User: Which surface does this nanobody cover on its target, an RNA polymerase alpha subunit C-terminal domain-containing protein from Pedobacter?

Target sequence: MRKITYNEYLEALEKVNIFHRQVQRELAEAGVSVKKYENNTADGNLISLLQKRGSKRMLYAITSFLQSESIYNKIPFLSIEEVSIAFFVGKYTLNQLKSIRNLGPSSLLLLNKILLDAGYGLSLK

Starting nanobody: EVQLVESGGGLVQAGGSLRLSCAASGFTVGRYDMYWYRQAPGKEREWVAAIRSGGRTYYADSVKGRFTISRDNSKNTVYLQMNSLKPEDTAVYYCNVILNERYEPAKNYWGQGTQVTVSS

The two are predicted to dock like this:
Amino acid sequence: MRKITYNEYLEALEKVNIFHRQVQRELAEAGVSVKKYENNTADGNLISLLQKRGSKRMLYAITSFLQSESIYNKIPFLSIEEVSIAFFVGKYTLNQLKSIRNLGPSSLLLLNKILLDAGYGLSLK
Amino acid sequence: EVQLVESGGGLVQAGGSLRLSCAASGFTVGRYDMYWYRQAPGKEREWVAAIRSGGRTYYADSVKGRFTISRDNSKNTVYLQMNSLKPEDTAVYYCNVILNERYEPAKNYWGQGTQVTVSS
């Protein structure tokens, strides 16, 4: 029996993200008030959300990554504290994030869960 | 269907000017942040300018003071005015939008690009 690879795990995670967001959308369209799914994201930004819901290890890894992206002119923000959740989820994929220094599988899974709970789903590719 | 179509590229001498256009369809330009990127041969694509949905603009240090991003919502078009062009600005220029509505799949769209060549 072959074991499931990390890449196969991320493929499954993308399907989970798609399905979960589909359910969230259907509930919102039906007018169902589900406070745990409603806009619990601060009107702020990615870093604020991760400070509130994440771990120090994950926050450090993401902060370091975004600082590098800023230095190399890959993101259009004056400071990484301005990076919006929507931009981050649209800019970066699971395949890119898995390669971030010090962002191991458990931290990536936590990051994915935090974003998904806020109504945003990371794509694989 | 979402489309971004860049135009206005060409050959220009150093010190010259060009205006790029990005005609958008399938979404409303003023609702989303819009970006210009460029890619020189053998290099990674790099961000050049952004205009936020609220109208605020941002520029990479290498183009600040020389390039201006703007939009015309009535024409659903984003512009990049490029002044004081340098040979280092030679690249394919791309228009970009990320449509990431809450509860919908994120969609990252790119145009086909327009070539800008700055001769010395």

Reply: The modelled site spans several helices and neighbouring loops. All structures and outcomes here are computed by structure prediction rather than measured. Residues are numbered sequentially along each chain, without an antibody scheme. Each trial edits the incumbent, the best design so far.

User: Hypothetically, would changing asparagine 108 to glutamate in CDR3 make the binder worse or better?

Reply: Better, by prediction, and this becomes the incumbent. The starting design has no reliable placement on the target, whereas the variant settles with Glu108 forming a salt bridge to target Lys91. That charge pairing plausibly anchors the loop.

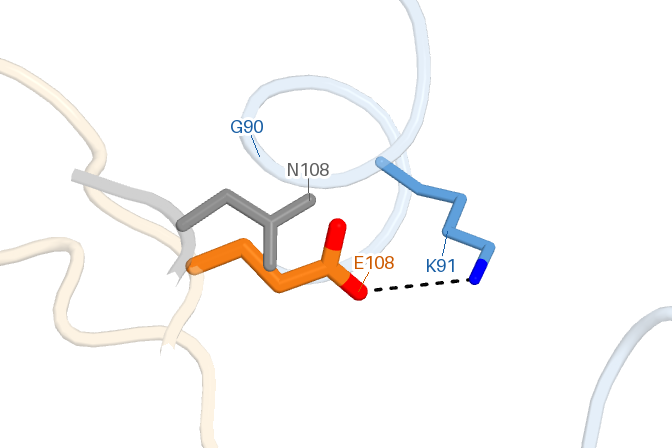
Asparagine 108 to glutamate near target Gly90 and Lys91, with the old side chain gray, the new one orange and target residues blue. In every panel, a dashed line is a polar contact in that particular model; only those that persist from model to model count as bonds in the text.

User: Is alanine 50 to methionine, in CDR2, deleterious to binding?

Reply: No, it is predicted to be neutral, so Ala50 stays. Alanine only grazes target Pro76, while the longer methionine rests against it. The added nonpolar contact brings no evident gain.

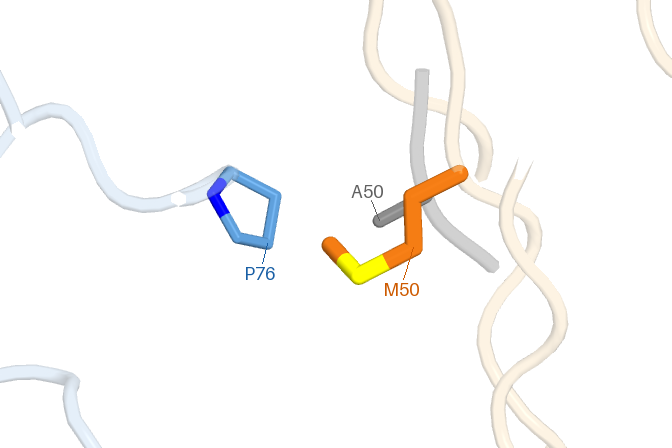
Alanine 50 to methionine beside target Pro76.

User: Does arginine 102 to valine, in CDR3, weaken or strengthen the association?

Reply: It weakens the predicted association and is dropped. Arg102 lies against target Tyr37, and with valine the model can no longer place the binder with confidence. A short, branched side chain may lack the reach needed here.

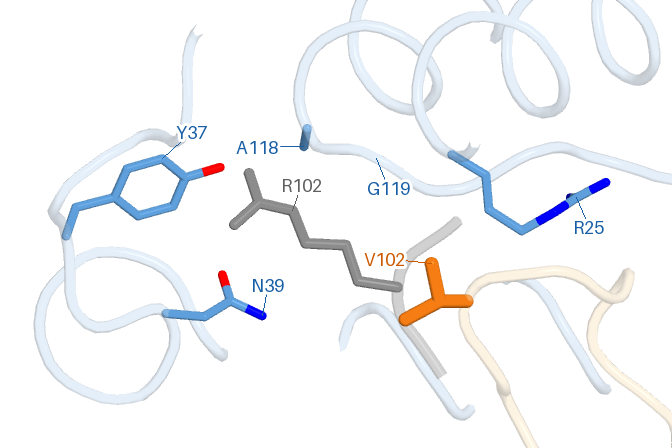
Arginine 102 to valine, with the variant laid onto the earlier pose, near target Tyr37, Ala118 and Gly119.

User: Is glutamate 108 to aspartate predicted to improve on the incumbent?

Reply: No, the two are roughly equal in the model, and Glu108 remains. Aspartate keeps the salt bridge to target Lys91 despite being shorter, suggesting that charge matters more than exact length.

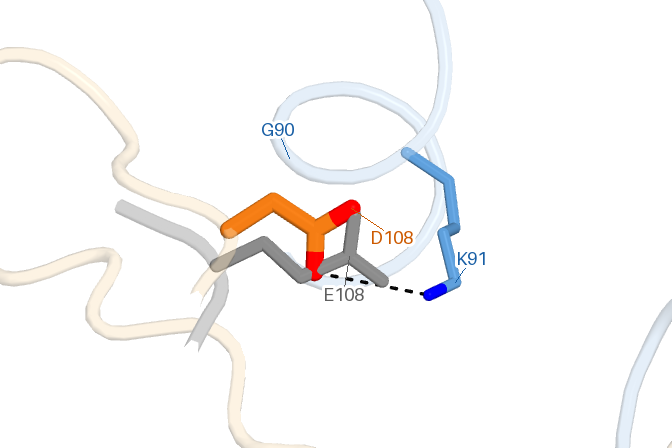
Glutamate 108 to aspartate near target Gly90 and Lys91.

User: Can a CDR3 variant with proline 105 to tryptophan and glutamate 108 to tyrosine out-bind the incumbent?

Reply: No, it is predicted to fall short, and neither edit is kept. Pro105 only brushes target Arg21 and Glu108 pairs with target Lys91, but the variant has no dependable pose. Losing the charge could explain this, as could tryptophan's bulk; the trial cannot separate them.

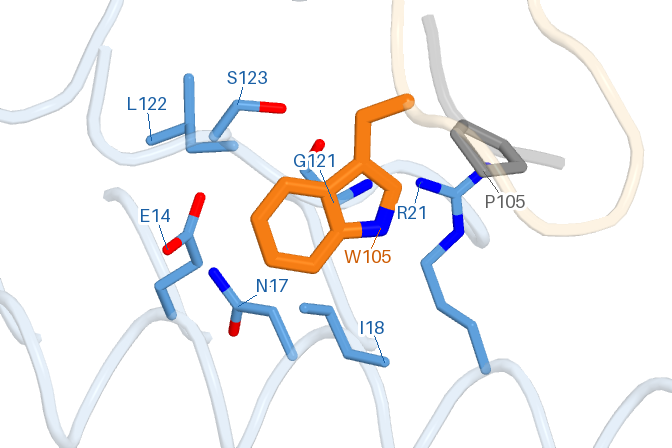
Proline 105 to tryptophan, with the variant laid onto the earlier pose, near target Asn17, Ile18 and Arg21.

User: Would arginine 102 to proline, with glutamate 108 to asparagine, make the binder worse or better?

Reply: Worse, according to the prediction, so both are discarded. The binder's placement becomes uncertain as it gives up the side chains that meet target Tyr37 and Lys91. Earlier results make either loss a plausible cause, and proline may also constrain the loop.

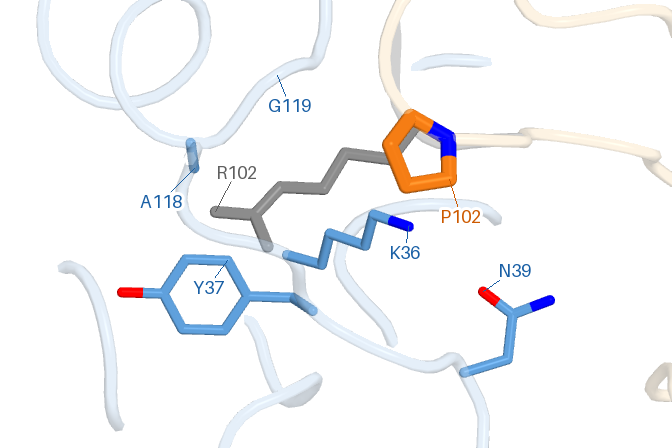
Arginine 102 to proline near target Tyr37, Ala118 and Gly119.

User: Is arginine 52 to leucine, in CDR2, deleterious?

Reply: No, its computed effect is neutral, and the incumbent stands. Arg52 hydrogen-bonds to the backbone of target Glu82, whereas leucine finds no lasting partner. The pose shifts and the binder's own Tyr37 gains a hydrogen bond to target Lys91, which may offset the loss.

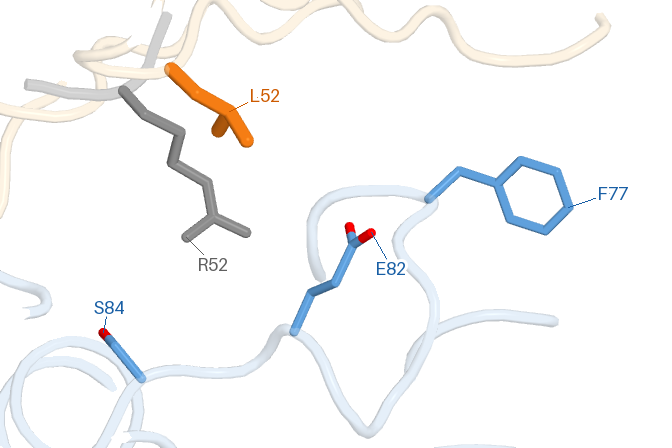
Arginine 52 to leucine near target Phe77, Glu82 and Ser84.

User: Do tyrosine 58 to arginine in CDR2 and glutamate 104 to methionine in CDR3 together weaken or strengthen the association?

Reply: They strengthen it greatly in the prediction, and both enter the incumbent. Tyr58 hardly reaches target Glu82, but Arg58 forms a salt bridge with it. Position 104 trades a hydrogen bond from its backbone to target Arg21 for methionine nestling against target Arg25. Binder Arg52 also gains a hydrogen bond to the backbone of target Pro76. The new charge pair and the nonpolar contact along an arginine could both help, but neither edit is tested alone.

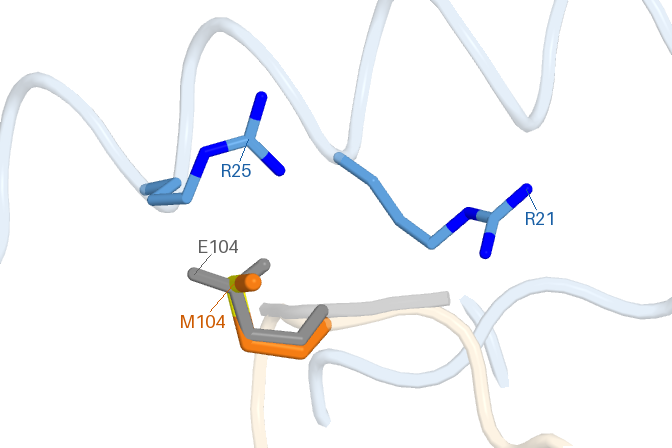
Glutamate 104 to methionine beside target Arg21 and Arg25.

User: Is asparagine 100 to aspartate, in CDR3, expected to be an improvement?

Reply: No, it is predicted to be about level and is not adopted. These similarly sized side chains both sit against target Ala86, and the new charge finds no salt bridge. Binder Pro105 comes to rest on target Arg21 without apparent benefit.

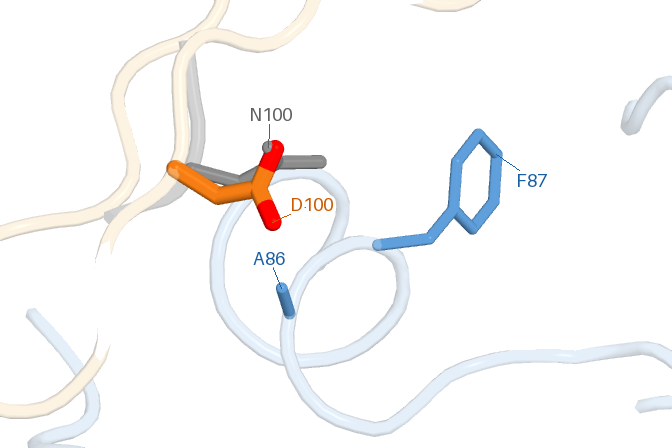
Asparagine 100 to aspartate near target Ala86 and Phe87.

User: Can tyrosine 103 to threonine, in CDR3, out-bind the incumbent?

Reply: No, the model calls it a tie, so Tyr103 stays. Tyrosine spreads across target Gln24, Arg25, Ala28 and Gly119, and its backbone hydrogen-bonds to that of Gly119. Threonine retains only the Arg25 contact. The contacts do not explain why so much can be lost at no clear cost.

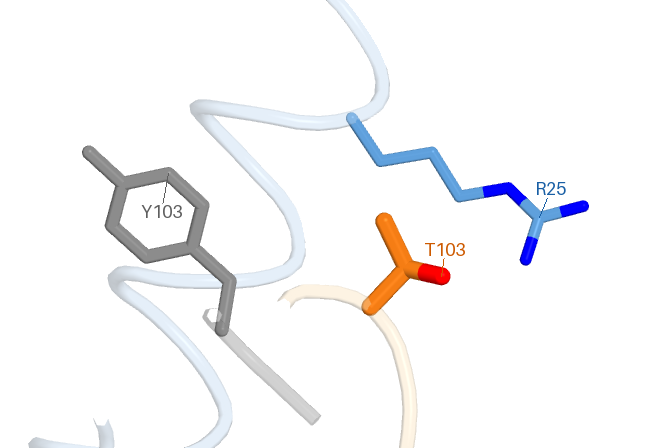
Tyrosine 103 to threonine beside target Arg25, with the old binder laid onto the new pose.

User: Would arginine 58 to valine and tyrosine 59 to isoleucine, both in CDR2, make the binder worse or better?

Reply: Worse, as modelled, and the pair is rejected. Val58 leans on target Leu78 in place of the salt bridge to target Glu82, while position 59 only skims Leu78 either way. Binder Trp47 gains contact with target Asn73 and a hydrogen bond to the backbone of target Ile75, but binder Tyr103 leaves target Ala28. The missing salt bridge is a likely cause, though it is not isolated.

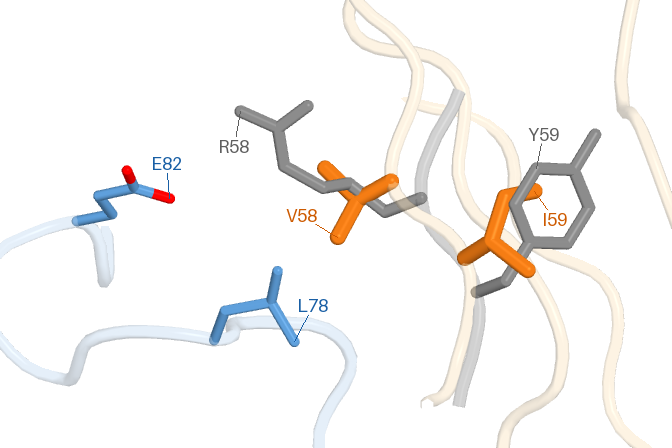
Arginine 58 to valine and tyrosine 59 to isoleucine near target Leu78 and Glu82.

User: Is isoleucine 98 to valine, in CDR3, deleterious?

Reply: Yes, it is predicted to be deleterious, so Ile98 is retained. Isoleucine fits against target Phe87, Gly90 and Lys91. Valine, one carbon smaller, no longer reaches Lys91, which suggests that this spot needs filling snugly.

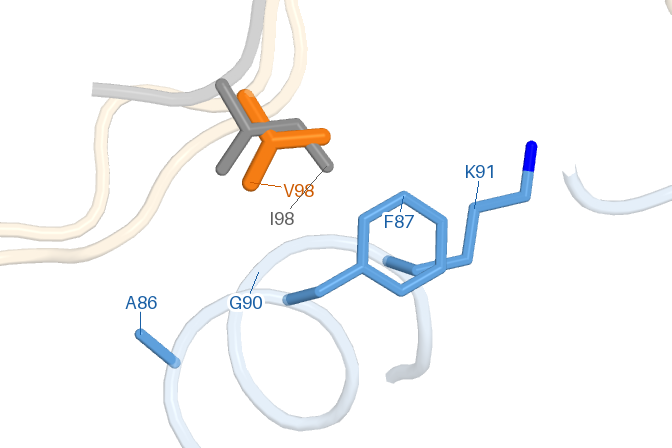
Isoleucine 98 to valine near target Phe87, Gly90 and Lys91.

User: Does arginine 52 to methionine, with asparagine 100 to methionine, weaken or strengthen the association?

Reply: It does neither in the prediction, and the incumbent is unchanged. Met52 gives up arginine's hydrogen bond to the target Pro76 backbone, its contact with target Phe77 and its salt bridge to target Glu82. Met100 keeps target Ala86 and extends to target Tyr120. Binder Tyr37 gains a hydrogen bond to target Lys91, while binder Trp47 loses target Leu78. Gains and losses may cancel.

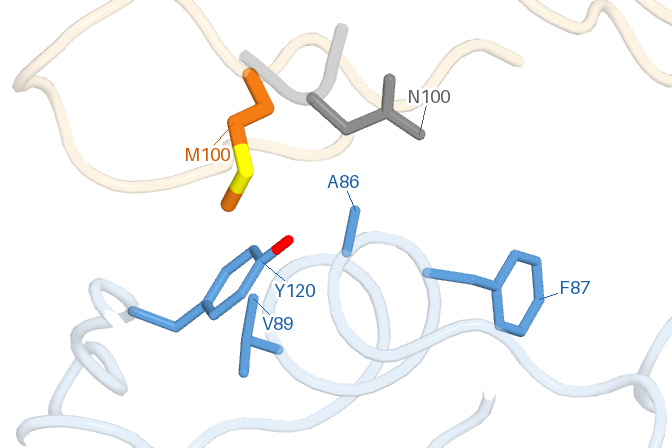
Asparagine 100 to methionine near target Ala86, Phe87 and Tyr120.

User: Is tyrosine 35 to leucine in CDR1, with arginine 102 to glycine, predicted to improve on the incumbent?

Reply: No, it is a computed step backward, and neither is kept. Leu35 holds target Pro76 but loses target Phe87. Arg102 now hydrogen-bonds to target Thr41 and the Ala118 backbone and lies on target Tyr120; glycine offers only a backbone hydrogen bond to target Arg21. Binder Tyr37 gains hydrogen bonds to target Lys91 and the Lys74 backbone, but binder Trp47, Arg52 and Asn100 lose their respective contacts with target Leu78, Pro76 and Ala86. Either smaller side chain could be loosening the interface.

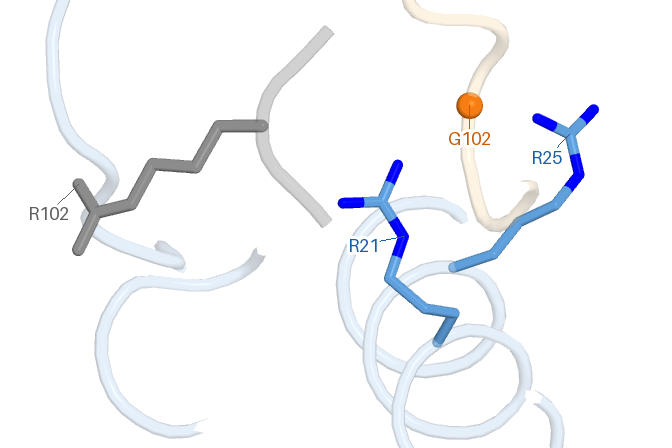
Arginine 102 to glycine near target Arg21 and Arg25, with the old binder laid onto the new pose.

User: Can asparagine 100 to serine out-bind the incumbent?

Reply: Yes, by a wide predicted margin, and it becomes the incumbent. Serine still touches target Ala86 and adds a hydrogen bond to its backbone. Binder Arg102 also settles against target Gly119, and binder Pro105 against target Arg21. The short hydroxyl side chain seems to suit this backbone better than asparagine, aspartate or methionine.

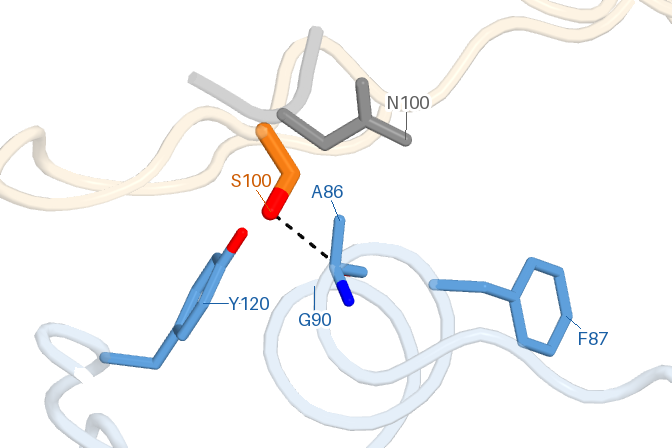
Asparagine 100 to serine near target Ala86, Phe87 and Gly90.

User: Which design is best overall?

Reply: The one carrying tyrosine 58 to arginine, asparagine 100 to serine, glutamate 104 to methionine and asparagine 108 to glutamate. It is predicted to bind far better than the start, with a confidently modelled interface.

Final nanobody: EVQLVESGGGLVQAGGSLRLSCAASGFTVGRYDMYWYRQAPGKEREWVAAIRSGGRTRYADSVKGRFTISRDNSKNTVYLQMNSLKPEDTAVYYCNVILSERYMPAKEYWGQGTQVTVSS

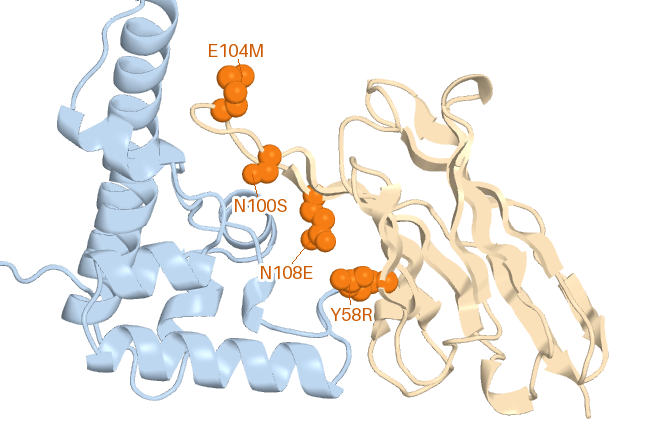
The final complex, with the target pale blue, the binder pale orange and side chains that differ from the start as orange spheres.

User: What does this target want from a binder?

Reply: The predictions favor complementary charges around close packing. They point to an acid at binder position 108 for target Lys91, isoleucine at 98 against target Phe87, Gly90 and Lys91, and a small hydroxyl at 100 for the target Ala86 backbone. Arginine is favored at 102, where it ends up along target Ala118, Gly119 and Tyr120. Arginine at 58 for target Glu82 and methionine at 104 for target Arg25 are supported as a pair.

Binder Tyr35 covers target Pro76 and Phe87. In the framework, Trp47 lies along the target loop from Asn73 to Leu78 and Glu44 pairs with target Lys74, though neither is tested by an edit. Binder positions 50, 52 and 103 tolerate the substitutions tried.

The predictions argue against shrinking Ile98 or replacing Arg102 with a short side chain and, less directly, against removing the charge at 58 or 108.